Shaping a minibinder against SpoVG

The starting design is a helical minibinder of 93 residues that rests its first two helices, and the loop between them, against the bacterial septation protein SpoVG.

Target sequence: MSEELSLKVVRLHRFDGESKTKAFVDISLGDFIIKGLRVLEGKKGLFLGMPQEKAKDGKWYNAFYPITKEARQSLSDLVLAAYQE

Starting binder sequence: GPDYDAMTIDELLDEIEERIGMGGRSPKTQDAAIDLYDAMVDMLELLKRRGDKRHQRRLKRIAAKFARALQRDPENISEAAREYERFAREVLQ

A model of the two together, with the target as the first chain:
Amino acid sequence: MSEELSLKVVRLHRFDGESKTKAFVDISLGDFIIKGLRVLEGKKGLFLGMPQEKAKDGKWYNAFYPITKEARQSLSDLVLAAYQE
Amino acid sequence: GPDYDAMTIDELLDEIEERIGMGGRSPKTQDAAIDLYDAMVDMLELLKRRGDKRHQRRLKRIAAKFARALQRDPENISEAAREYERFAREVLQ
């Protein structure tokens, strides 16, 4: 078992227009794919949106998200750097 | 949950951005949440330029309500939005 899993951007699909969602991003976590991260734009700049799913009850739920500030920042830096290339 | 009363309004807006990023709401509500966040950022800049500490404190209280809504019931931000709209009309009249 790896003690340190690599995070990589696997796919990035950019949008044009006025939507606050600027891209959908898929990443790999070691041998696993996480789909549906988003690049969001607000007045203070770009920020990362986490994947969510619509359940049978019609509500939207988190699917994958960091549980520490450090993990959040690392993931955000990775994805936003890829978006801005 | 986080102690919003201990945060500055700038820290609170950063917290709101993070909670918006976590999702848990329909695309329409997500766009509305970002719009409200953006409006609060613009309002804070205006109030800082005016030196308007009273309205900054009111804005912080509204932002705290918004952060709590995003945390507790992320699909339902309408109360915070209406409160902000009343506040904004007062400031911008």

All structures and binding outcomes here are computed rather than measured.

Binder helix 1 lies against target F47 and forms salt bridges with target K44 and R72. The loop reaches target Q52 and W60, while helix 2 offers aspartates to target K20 and K43. Each candidate is compared with the template, the best design so far, and residues belong to the binder unless assigned to the target.

What happens to binding when the binder carries I34→Y? It is predicted to deteriorate. In helix 2, I34 rests against target K20 and F47. Tyrosine keeps both, reaches target L40 and hydrogen-bonds to the backbone of target E41 and G42. These gains do not explain the decline, though fitting a larger, polar ring may carry a cost.

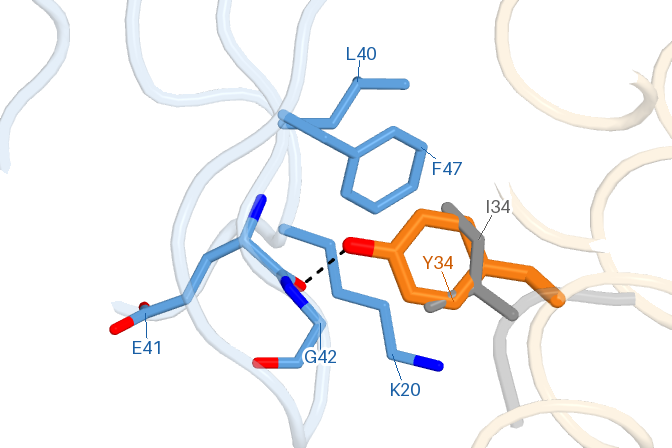
I34→Y, with the old side chain gray, the new one orange, and target K20, L40, E41, G42 and F47 blue. Throughout, dashed lines are the polar contacts of just the one model drawn; the text goes by what most predictions agree on, which may be fewer bonds.

What happens to affinity when D42→T is introduced? Predicted affinity falls sharply. D42, in helix 2, lies against target K43 and forms a salt bridge with it. With neutral threonine, the binder cannot be placed reliably, so the importance of that charge pair is an inference.

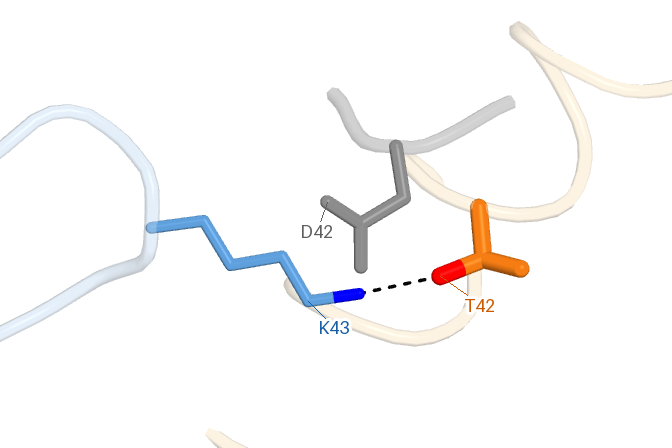
D42→T beside target K43.

What does Y37→L do to affinity? It raises the computed affinity. The helix 2 tyrosine leans on target K44, whereas leucine has no stable target contact. D38 also loses its salt bridge to target K20, and V41 its contact with target K43. The contacts leave the gain unexplained, although leucine generally suits a helix well. This candidate becomes the template.

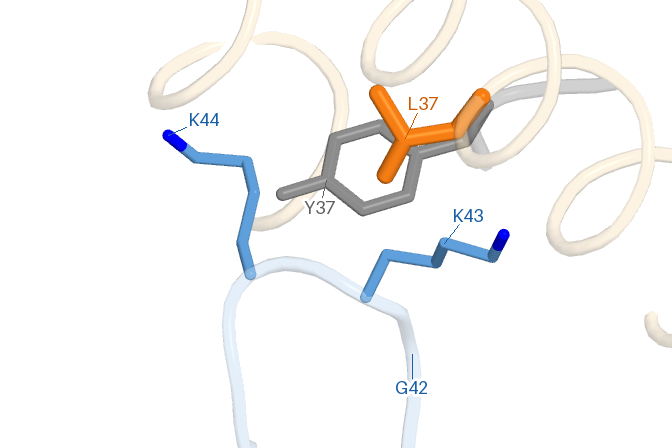
Y37→L near target G42, K43 and K44.

Could you tell me whether G21→A + G24→N + R25→M + A81→M improves affinity? Yes, modelled affinity improves, and all four replacements enter the template. In helix 1, A21 keeps the backbone hydrogen bond with target M50 and adds contact with target F47. In the loop, G24 bonds through its backbone to target Q52 and N62. Asparagine keeps the first bond, lies against target N62 and bonds to that residue's backbone.

M25 retains arginine's backbone bond to target Q52, and position 81, in helix 4, stays out of the interface. Elsewhere, Q30 gains a hydrogen bond to target R38, I34 meets target L40, and L37 meets target K44. No single replacement can take the credit.

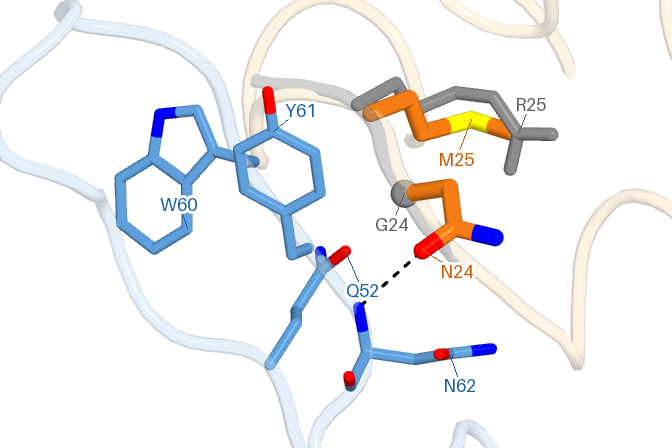
G24→N + R25→M with target Q52, W60, Y61 and N62.

Does S26→F raise, lower or preserve binding? It lowers predicted binding greatly. Both side chains touch target W60 from the loop. With phenylalanine, however, N24 trades its packing against target N62 for a hydrogen bond, and L37 leaves target K44. The bulky ring may shift how the binder sits.

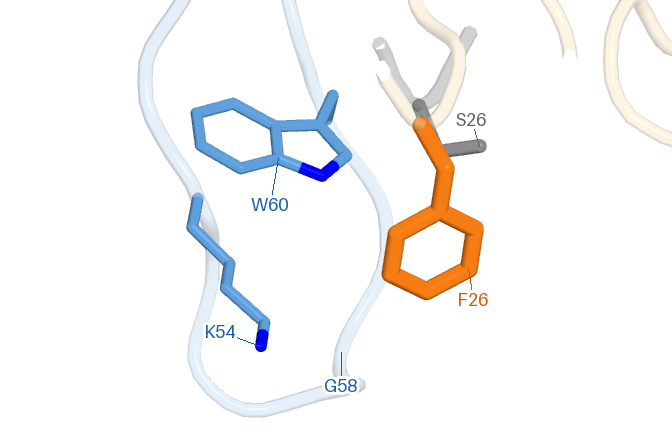
S26→F with target K54, G58 and W60.

How does A21→G affect the thermodynamic favorability of binding? It goes up in the prediction. Restoring glycine gives up contact with target F47 but keeps the backbone bond with target M50, and the intermittent salt bridge from D38 to target K20 drops out. This close approach of two backbones may be easier without a side chain. The template takes back G21 and retains N24, M25, L37 and M81.

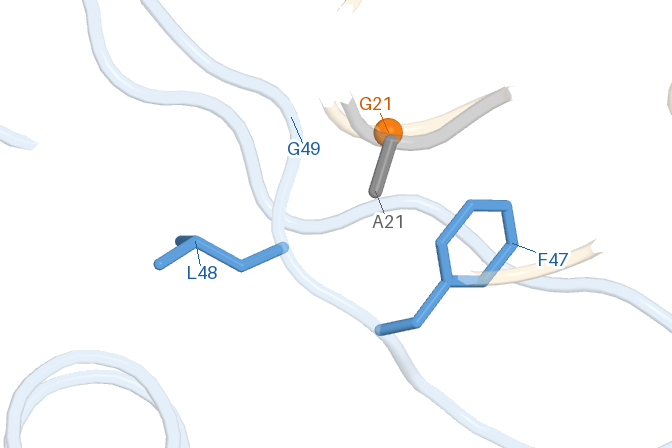
A21→G beside target F47, L48 and G49.

What happens to binding when the binder carries N24→Y? It is expected to deteriorate badly. Tyrosine keeps the backbone bond to target Q52 and still touches target N62, but loses the bond to that residue's backbone. Asparagine's short amide probably has a reach that the long phenol cannot mimic.

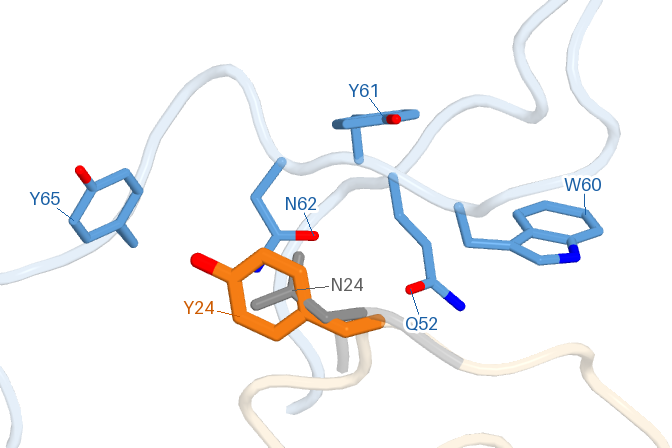
N24→Y among target Q52, W60, Y61, N62 and Y65.

What happens to affinity when M25→F is introduced? Computed affinity falls steeply. Position 25 still bonds through its backbone to target Q52, but neighboring N24 loses its own bond there and exchanges packing against target N62 for target Y61. The ring seems to disturb the loop, and new contacts from helix 2 do not compensate.

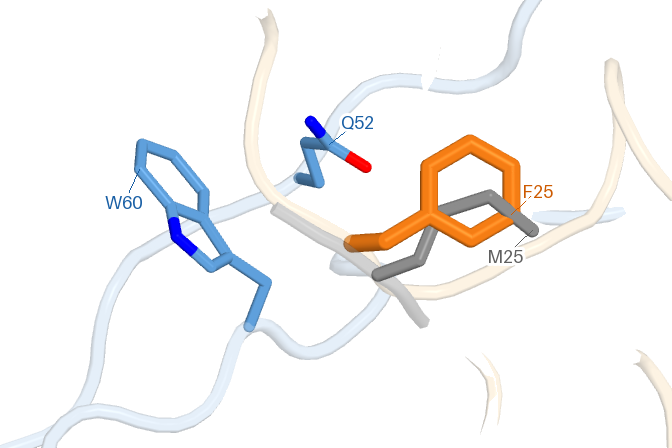
M25→F near target Q52 and W60.

What does Q30→H do to affinity? It lowers predicted affinity substantially. Glutamine in helix 2 hydrogen-bonds to target R38, whereas histidine settles against target L40. Meanwhile I34 loses target L40, and L37 loses target K44. A flexible amide appears better placed to accept arginine's hydrogen bond.

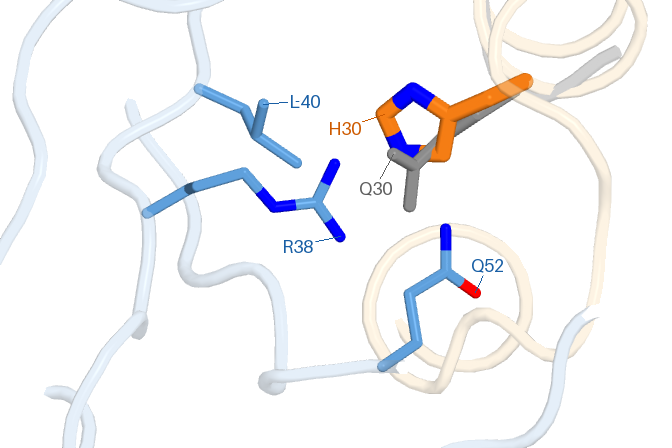
Q30→H with target R38, L40 and Q52.

Would you say that E18→Y + M22→I + N24→T + M25→W improves affinity? No, modelled affinity drops sharply. In helix 1, Y18 still touches target R72 but lacks glutamate's salt bridges to target K69 and R72, and I22 loses methionine's contact with target Y65. T24 gives up the bonds to target Q52 and N62 for one to the backbone of target W60. W25 keeps its backbone bond, while P27 leaves target W60. Any of these changes could contribute.

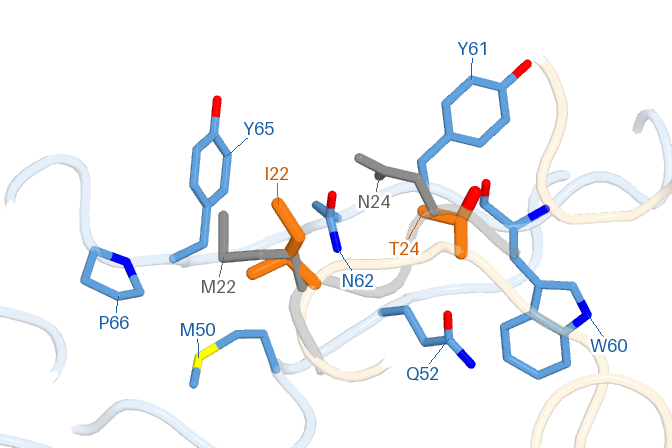
M22→I + N24→T with target Q52, W60, Y61, N62 and Y65.

Does G21→Y raise, lower or preserve binding? It lowers expected binding severely. Glycine pairs its backbone with that of target M50, while tyrosine yields no dependable bound arrangement. Together with the preference for glycine over alanine, this suggests there is little room here.

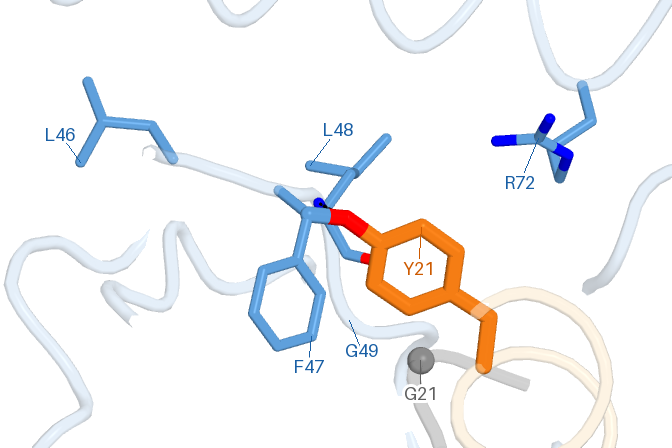
G21→Y with target L46, F47, L48, G49 and R72.

How does M25→T + S26→F + D35→E + D38→R affect the favorability of binding? It is predicted to go far down, with the complex too uncertain for new contacts to be read. In the template, D35 pairs with target K20, and D38 sits against target G42 and K43, bonding to the latter's backbone. Arginine may be repelled by these lysines, but S26→F is already damaging alone, so the causes cannot be separated.

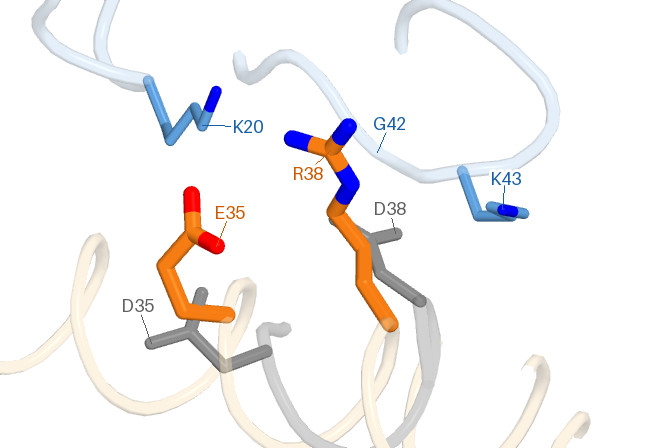
D35→E + D38→R beside target K20, G42 and K43.

What happens to binding when the binder carries I20→A + M25→I + D31→G + D42→E? It is predicted to weaken. A20, in helix 1, loses isoleucine's contact with target F47, and G31, in helix 2, only grazes target K20 where aspartate rests against it. I25 keeps the backbone bond to target Q52 and E42 the salt bridge to target K43, though the loop's hydrogen bonds rearrange. Lost packing is a plausible cause, but it is not isolated.

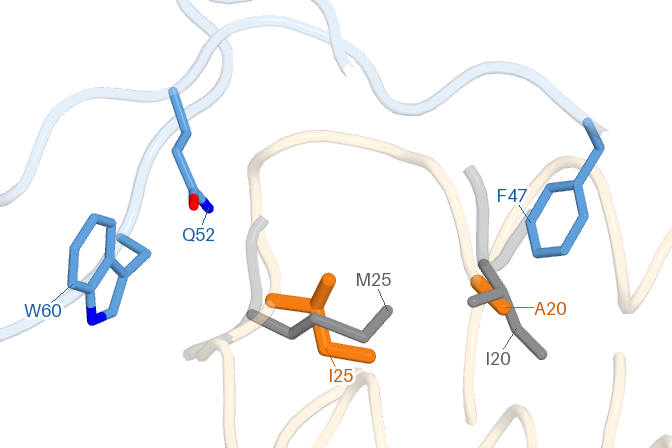
I20→A + M25→I with target F47, Q52 and W60.

What happens to affinity when Q30→Y is introduced? Modelled affinity falls a long way. Tyrosine lies against target R38 and L40 without glutamine's hydrogen bond. As with histidine, I34 parts from target L40 and L37 from target K44, suggesting that a ring here unsettles helix 2.

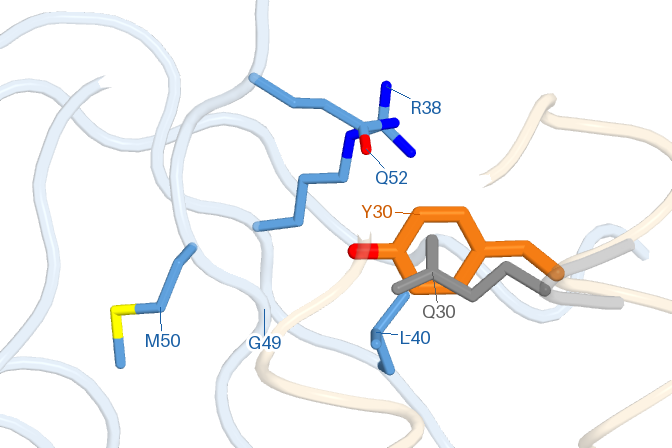
Q30→Y with target R38, L40, G49, M50 and Q52.

What does E18→F do to affinity? It leaves predicted affinity about the same, and the template keeps glutamate. Phenylalanine loses the salt bridges to target K69 and R72 but still lies against the arginine. Those bridges may add little, or contact between ring and arginine may make up for them.

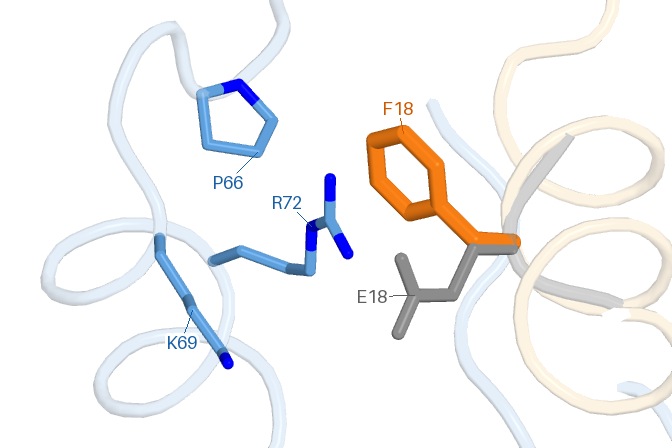
E18→F near target P66, K69 and R72.

Can you tell whether T8→S + E17→Q + N24→G + P27→Q improves affinity? No, computed affinity drops. Loop position 8 stays off the interface, and Q17 in helix 1 keeps glutamate's contacts with target K44 and F47. G24 retains the bond to target Q52 but loses target N62. At the start of helix 2, Q27 exchanges proline's packing against target W60 for a hydrogen bond to target S19. The losses at 24 and 27 are the likeliest causes, though neither replacement is tested alone.

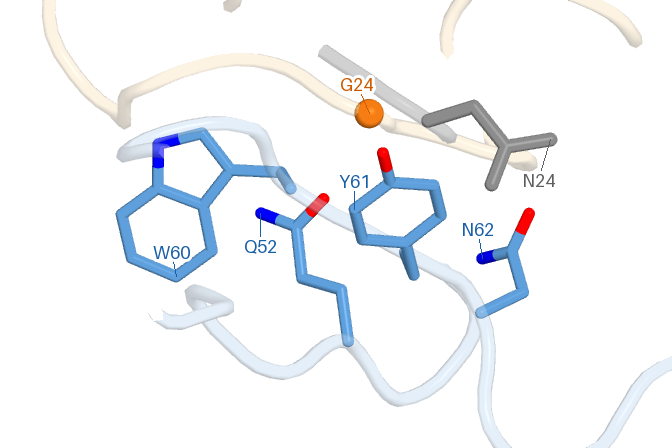
N24→G with target Q52, W60, Y61 and N62.

The best design overall is the template left by A21→G. It differs from the start by G24→N + R25→M + Y37→L + A81→M and is predicted to bind far better, with a confidently modelled interface.

Its sequence is: GPDYDAMTIDELLDEIEERIGMGNMSPKTQDAAIDLLDAMVDMLELLKRRGDKRHQRRLKRIAAKFARALQRDPENISEAMREYERFAREVLQ

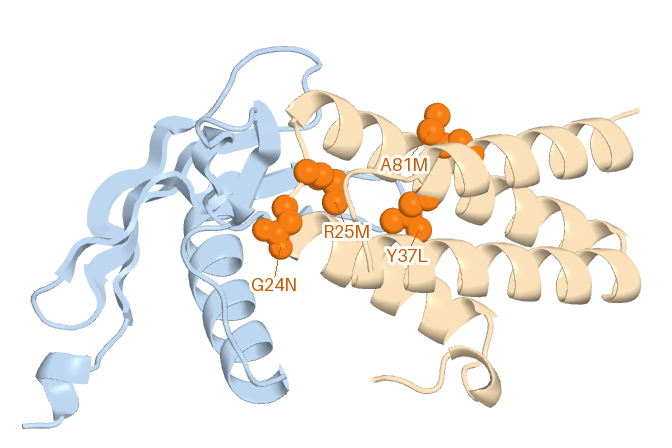
The final complex, with the target pale blue, the binder pale orange, and side chains that differ from the start as orange spheres.

Against SpoVG, the predictions favor a close backbone fit: glycine at 21 to pair with target M50, and a loop whose backbone bonds to target Q52. They favor amides at 24 and 30, for target N62 and R38, and a small residue at 26 beside target W60. Nonpolar contacts surround these, with I20 and I34 on target F47, M22 on target Y65 and P27 on target W60, and leucine is preferred to tyrosine at 37.

Acidic residues at 14, 35, 38 and 42 face the target's lysines, with the clearest evidence for D42, whereas position 18 tolerates phenylalanine. The predictions disfavor aromatic replacements at 21, 24, 25, 26, 30 and 34, even where a ring adds contacts.